Researcher: The target is a HIRAN domain-containing protein from Pseudomonadota: MLALLLGAGIASAQEQLTEAKVLLQSSRVAGFRYYEGRKLWPSMQLKDNLTLVREADNTYDANAVRVEWQGHKLGYVPRAENTALARFMDHGQHMEARITALSKDKRRGRWIEFDVYLSH

The starting nanobody, numbered sequentially, is: QLQLVESGGGLVQAGGSMRLSCAASGSISDYVMGWHRQAPGKQRELVAAILEGFTAYDDSVKGRFTISRDNTKNTVYLQMNSLKVEDTAVYYCARLLGSNINSADYWGQGTQVTVSS

Predicted structure:
């Protein structure tokens, strides 16, 4: 019984088995060049999971959401795009993020784009 | 306990429109509300969510469905346009999370939507 909760979720009468995801937003990582992301960029792949960490105590941005890849800080969700995400996270929603683009340009350097999903 | 009651479902032809309503017995203004659906033989899936004026949609319905709410009536809506046969499902209204994780999700009893070709 407990293994069913971990593996595939539970039947519809037990809502914790719902695996639906809805797209909240698409963004690029802000500040990417100031952290380890540029160095790690060759190791990242499309569809890699990103970890979103709410930084509610960030004195520069009350809506700050940090973006990490495999425990490494890559930067932030852009300030102009983080209000809805912060509100959903502050209301306990499970958020998933996945890399959708790995880009480089001679003048702009390297960056990544990602989609953010509300999942339950 | 919060009660959620869906209405507005029924039979509709493909390409048509339908509006679902979810009446709540108490305030929903500070909560994430969602519409889920369950098609035959499939797991229940989140279709749309709303918190304040912020919305999120499943890719298969984005641009066709609109979630909204009226906090003075404690009611959540799902406007469904350009309906497809694959939208056929039982649609459930839900409060997705409370102040404690996993603890306060409430479900309506569901309303059937059937889209015929």
């Amino acid at each position: 019984m407990l293994a069913l909760l971990l593996g595939a979720g539970i039947a519809s009468a037990q809502e914790q088995l719902t695996e639906a995801k809805v797209l909240l937003q698409s963004s690029r990582v802000a500040g990417f060049r100031y952290y380890e992301g540029r160095k790690l960029w060759p190791s990242m792949q499309l569809k890699d999971n990103l970890t979103l960490v709410r930084e509610a105590d960030n004195t520069y941005d009350a809506n700050a959401v940090r973006v990490e890849w495999q425990g490494h800080k890559l930067g932030y969700v852009p300030r102009a795009e983080n209000t809805a995400l912060a509100r959903f996270m502050d209301h306990g929603q499970h958020m998933e993020a996945r890399i959708t683009a790995l880009s480089k340009d001679k003048r702009r350097g390297r960056w990544i784009e990602f989609d953010v999903y509300l999942s339950h | 306990q919060l009660q959620l009651v869906e209405s507005g479902g029924g039979l509709v032809q493909a390409g048509g429109s339908m509006r679902l309503s979810c009446a709540a017995s108490g305030s929903i203004s500070d909560y994430v509300m969602g519409w889920h659906r369950q098609a035959p033989g499939k797991q229940r899936e989140l279709v749309a969510a709303i918190l304040e004026g912020f919305t999120a949609y499943d890719d298969s319905v984005k641009g066709r469905f609109t979630i909204s709410r009226d906090n003075t009536k404690n009611t959540v809506y799902l406007q469904m346009n350009s309906l497809k046969v694959e939208d056929t499902a039982v649609y459930y209204c839900a409060r997705l999370l409370g102040s404690n994780i996993n603890s306060a999700d409430y479900w309506g009893q569901g309303t059937q939507v059937t889209v015929s070709s």

Modeller: The structures and binding outcomes are all predictions, with no measurements behind them.

Researcher: Does binding get worse or better with the nanobody mutation G98L?

Modeller: Far worse, the prediction says. G98 in CDR3 only grazes target H91, and with leucine there no reliable pose emerges, so contacts cannot explain the loss.

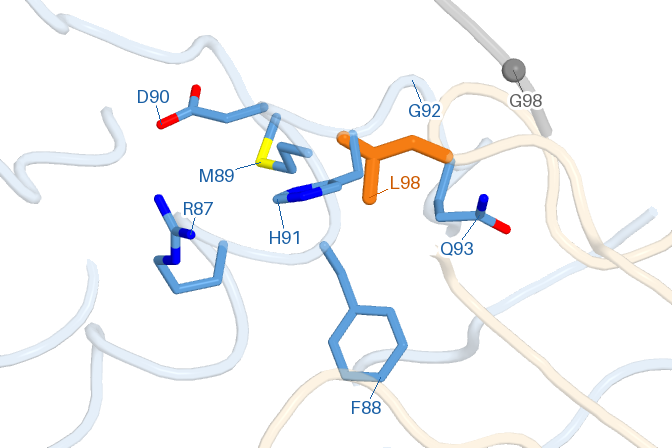
G98L overlaid on the parent's pose near target F88, H91 and Q93, with the old residue gray, the new orange and the target blue. The close-ups each come from a single predicted structure, whose polar contacts are dashed; the description keeps to bonds found in a majority of the models.

Researcher: Give me a call on F54E+A56P+L97G: keep, cut, or indifferent?

Modeller: Cut; predicted binding worsens sharply. In the parent's CDR2, F54 rests on target T83 and A84, and A56 on target V22 and L24, while CDR3's L97 brushes target Q93. The variant cannot be placed reliably. A charge on a largely nonpolar patch or a proline constraining the backbone could each be responsible.

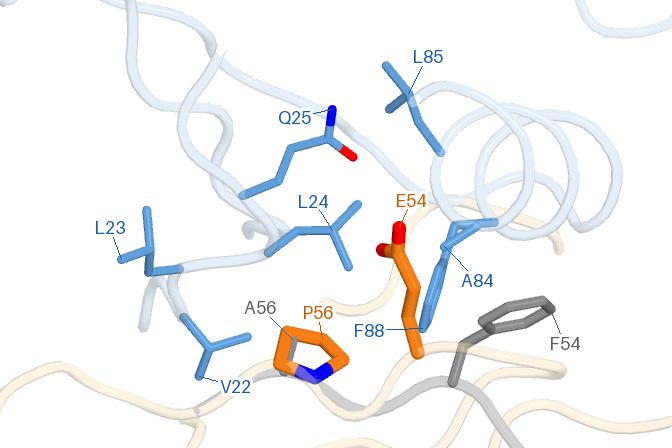
F54E and A56P overlaid on the parent's pose near target V22, L24 and A84.

Researcher: Which way does N102R shift affinity?

Modeller: Downward; a large drop is predicted. N102 in CDR3 has no stable partner, and arginine only grazes target H120. The pose moves and binder A56 loses target V22, which may outweigh so slight a gain.

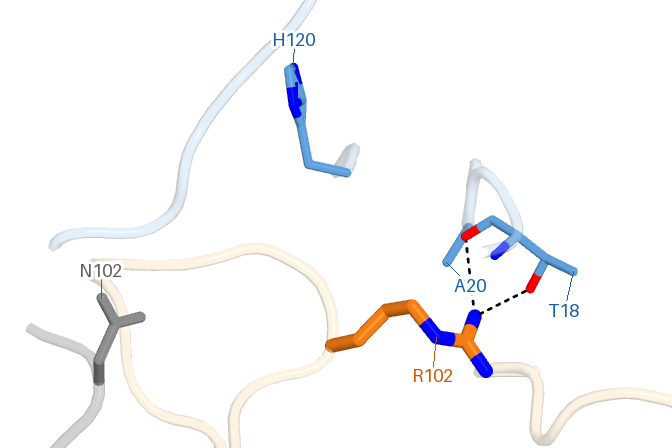
N102R near target T18, A20 and H120, with the parent overlaid on the new pose.

Researcher: Is T55R+N102R predicted to be the better binder?

Modeller: No, predicted far worse. T55 in CDR2 only skims target L24, and binder N102 holds nothing steadily. With both arginines there is no dependable pose to interpret, and the starting design remains the parent.

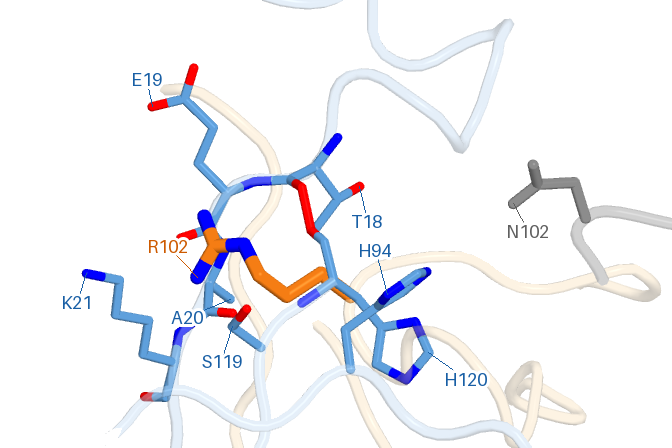
N102R overlaid on the parent's pose near target K21, S119 and H120.

Researcher: Is binding worse or better with F54M+G98L+N102R?

Modeller: Better, by prediction, so this becomes the parent. In a shifted pose, M54 keeps target A84 and trades T83 for L24 and F88. L98 lies against target R87, F88 and H91, where glycine only brushed H91. R102 now meets target L118 and hydrogen-bonds to the backbone of S119.

Binder D59 also gains a backbone hydrogen bond with target K21, while binder D30's backbone bond moves from target H91 to R87. G98L and N102R each hurt alone, so their value seems to depend on the combination and its new pose.

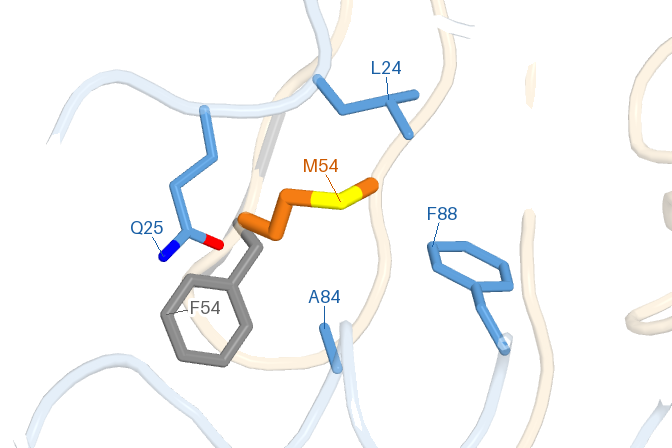
F54M near target L24, A84 and F88, with the previous parent overlaid on the new pose.

Researcher: Keep, cut, or indifferent on L51F+M54T?

Modeller: Cut; modelled binding is much weaker. In CDR2, position 51 swaps target A84 for R87 while keeping F88, and the shorter T54 no longer reaches target F88. Binder D30 and L98 lose contacts with target R87, and binder R102 stops packing against target L118. This round alone cannot divide the blame.

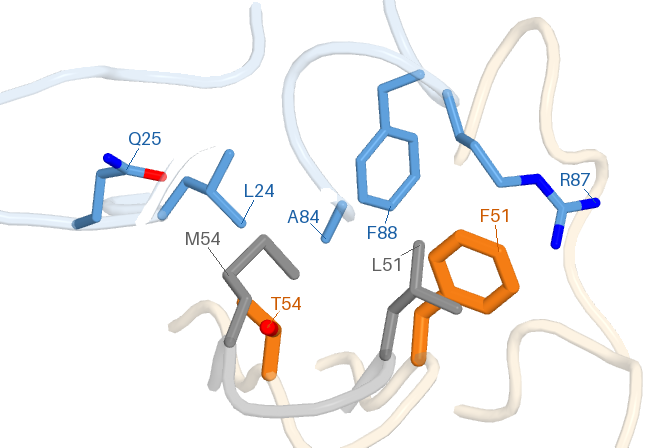
L51F+M54T beside target L24, A84, R87 and F88.

Researcher: Predict the direction in which L98D+R102P shifts affinity.

Modeller: Neither direction; expected affinity is about unchanged, and the parent stays. D98 gives up leucine's packing on the target helix for glancing contacts with G92, Q93 and H120, and P102 loses target L118 and S119. The pose shifts, however, bringing binder D30, V32 and L51 to target H91, Q93 and R87 respectively, which may compensate.

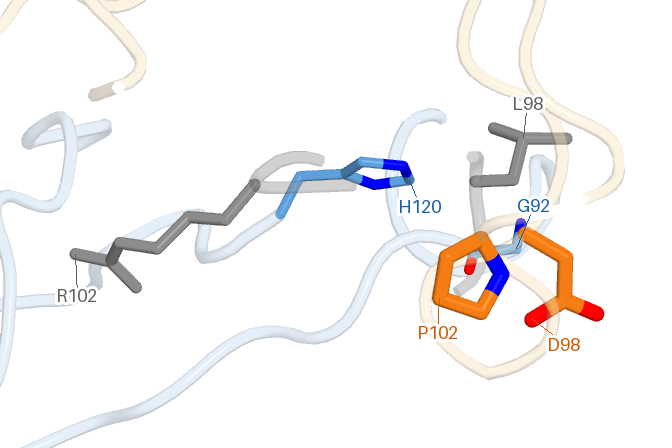
L98D+R102P near target G92 and H120, with the parent overlaid on the new pose.

Researcher: Is L51F alone predicted to be the better binder?

Modeller: Yes, predicted better, and it is carried forward. Leucine touches target A84 and F88; phenylalanine covers both and R87 too, plausibly because its broad ring spans more of the helix. Binder E52 gains target A84, though binder D30 loses its backbone bond to target R87. This points to M54T as the harmful half of the earlier pair.

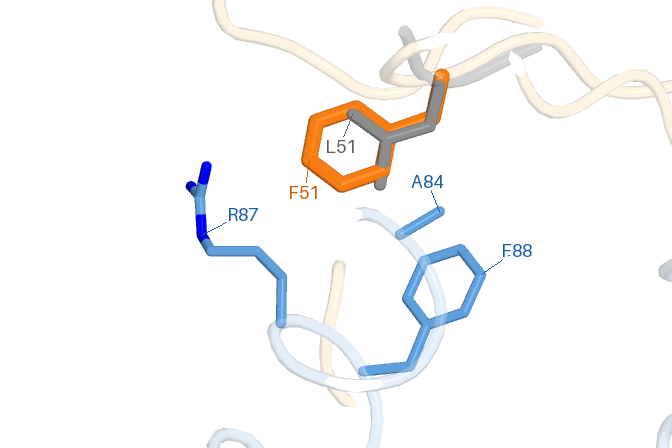
L51F beside target A84, R87 and F88.

Researcher: Does T55R+Y57R make binding worse or better?

Modeller: Better, according to the prediction, and both join the parent. R57 keeps tyrosine's backbone hydrogen bond with target L23 and adds packing against it, while binder K62 loses its own packing there. Position 55 only skims target L23 and L24 either way. Arginine's long aliphatic stem may suit that strand, but neither mutation is isolated.

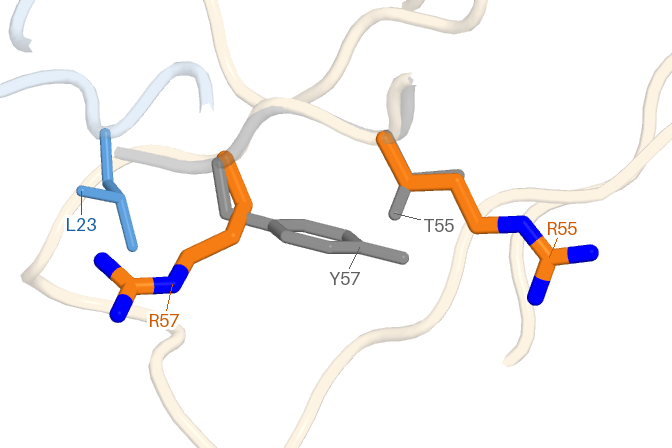
T55R+Y57R beside target L23.

Researcher: What is your call on D30E+D58W+R102Y?

Modeller: Cut; predicted binding falls steeply. D30 in CDR1 forms a salt bridge with target R87, which the longer E30 fails to keep despite its identical charge. W58 settles on target V22, which aspartate only grazed, but its neighbours R57 and D59 lose packing on target L23 and K21. Y102 keeps target L118 and adds V22, losing the S119 bond. Any of these losses could matter.

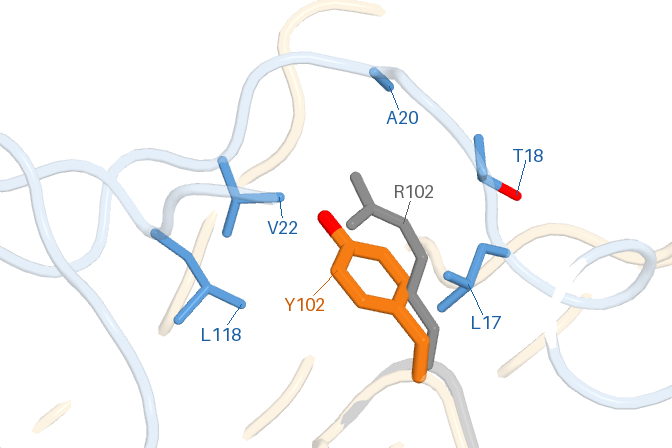
R102Y near target A20, V22 and L118, with the parent overlaid on the new pose.

Researcher: Where does G53N+M54L+L97T move affinity?

Modeller: Neither up nor down in the prediction, so the parent stays. L54 keeps methionine's partners and adds target L85. N53 brushes target A80 where glycine had no stable contact, and T97 loses a faint touch on target Q93. Both positions appear peripheral.

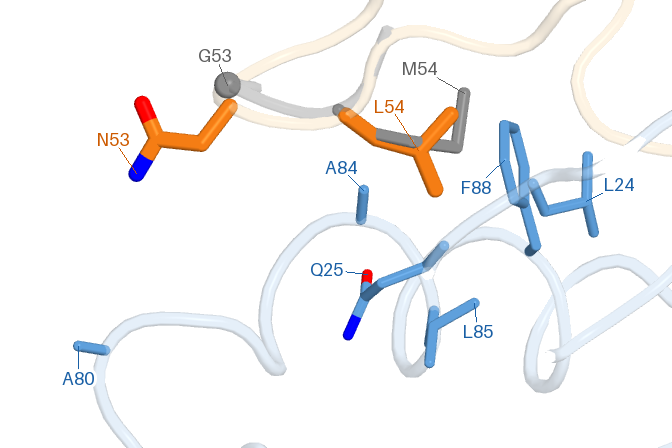
G53N and M54L near target L24, A80, L85 and F88.

Researcher: Is M54L by itself predicted to bind better?

Modeller: No, predicted comparable, and it is not retained. Leucine contacts target L24, A84 and F88 as methionine does, plus L85. Either aliphatic side chain seems to fill this hydrophobic patch adequately.

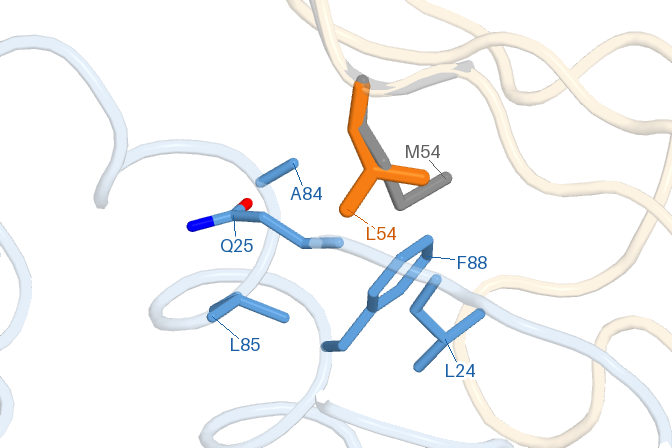
M54L beside target L24, A84, L85 and F88.

Researcher: Worse or better with F51L+M54L?

Modeller: Most likely neither; predicted binding is level and the parent stands. L54 again adds target L85, and L51 now reaches target A84, R87 and F88, as the ring does. Binder E52 loses target A84, but binder D30 and I101 gain contacts with target R87 and Q93. Phenylalanine's advantage apparently depends on its surroundings.

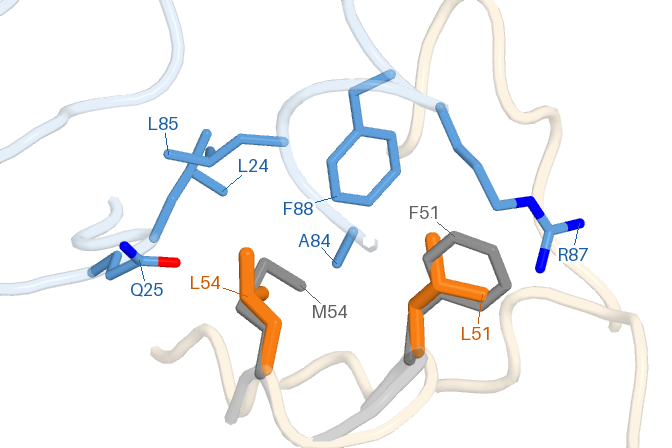
F51L+M54L beside target L24, A84, R87 and F88.

Researcher: Keep, cut, or indifferent on D30W+A56N+R57M?

Modeller: Cut; binding is predicted to be far weaker, with no trustworthy pose. Tryptophan cannot make D30's salt bridge to target R87, and asparagine puts a larger, polar group where A56 meets target L24. Methionine could in principle keep R57's backbone bond to target L23, but the individual effects are unresolved.

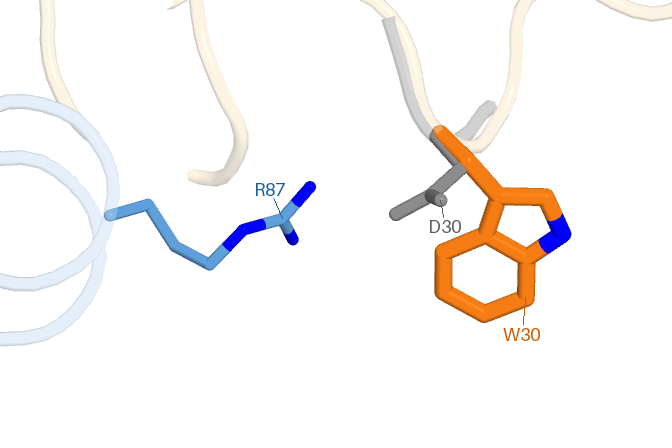
D30W overlaid on the parent's pose beside target R87.

Researcher: Which way does the reversion M54F shift affinity?

Modeller: Downward; predicted affinity drops a long way. Phenylalanine touches the same target residues, L24, A84 and F88, yet binder E52 loses target T83 and A84, and binder L98 loses target R87. The rigid ring probably fits less well between strand and helix, disturbing nearby packing.

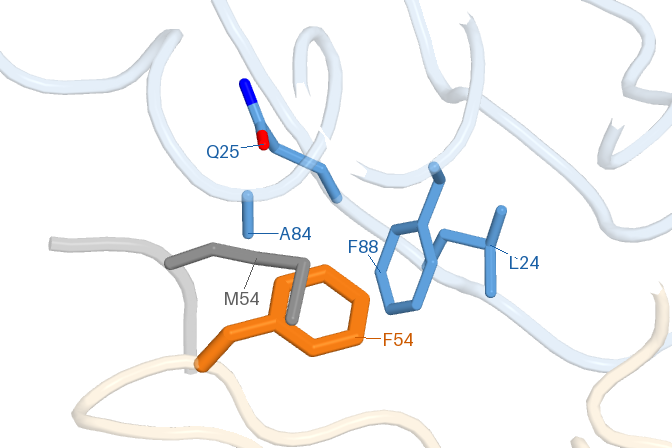
M54F beside target L24, A84 and F88.

Researcher: Is R102Q predicted to be the better binder?

Modeller: No, predicted comparable, so arginine stays. Glutamine still lies against target L118 but drops the bond to S119, suggesting that neither this bond nor the positive charge is essential.

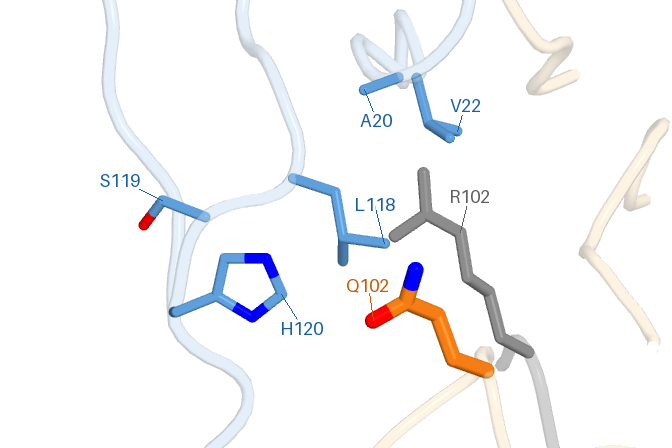
R102Q beside target L118, S119 and H120.

Researcher: Does binding get worse or better with F51L+R102Y?

Modeller: Worse, by prediction. L51 keeps the ring's partners, though binder E52 loses target A84. Y102 retains target L118 and exchanges the S119 bond for packing on V22 and H120. Similar losses are tolerated in other rounds, so the contacts do not clearly explain this one.

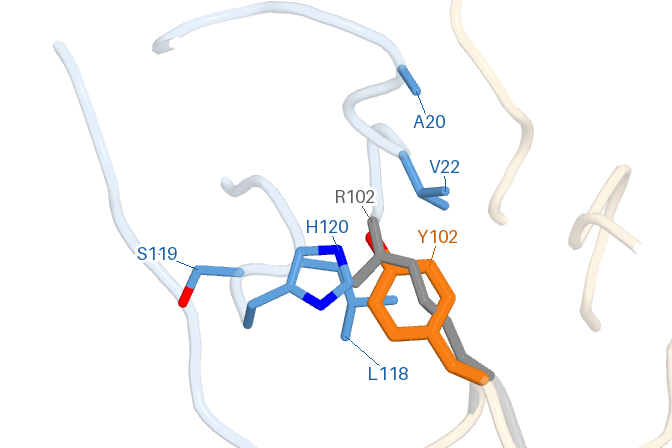
R102Y beside target V22, L118 and H120.

Researcher: Which design is best overall?

Modeller: The one carrying L51F+F54M+T55R+Y57R+G98L+N102R, with a confidently modelled interface and far better predicted binding than the start: QLQLVESGGGLVQAGGSMRLSCAASGSISDYVMGWHRQAPGKQRELVAAIFEGMRARDDSVKGRFTISRDNTKNTVYLQMNSLKVEDTAVYYCARLLLSNIRSADYWGQGTQVTVSS

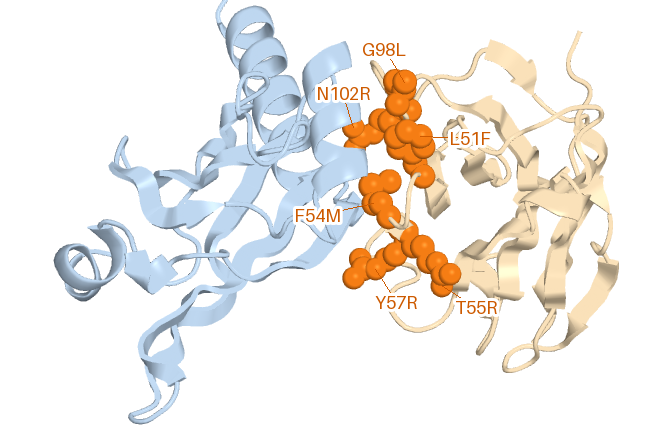
The final complex, with the target pale blue, the binder pale orange and the mutated side chains as orange spheres.

Researcher: What does this target want from a binder?

Modeller: The predictions favor hydrophobic cover over target L24 and the helix face of A84, R87 and F88. That means methionine or leucine at binder position 54 and phenylalanine at 51, where leucine sometimes serves. They favor designs that keep binder D30's salt bridge to target R87, a small A56, and backbone bonds from binder 57 and 59 to target L23 and K21, with arginines at 55 and 57 helping as a pair.

In CDR3, leucine at 98 covers the helix and arginine or glutamine at 102 meets target L118, though these contacts can be traded for others. The predictions disfavor threonine or phenylalanine at 54 in the improved designs, G98L or N102R alone in the starting one, and the combinations that replace D30 or A56.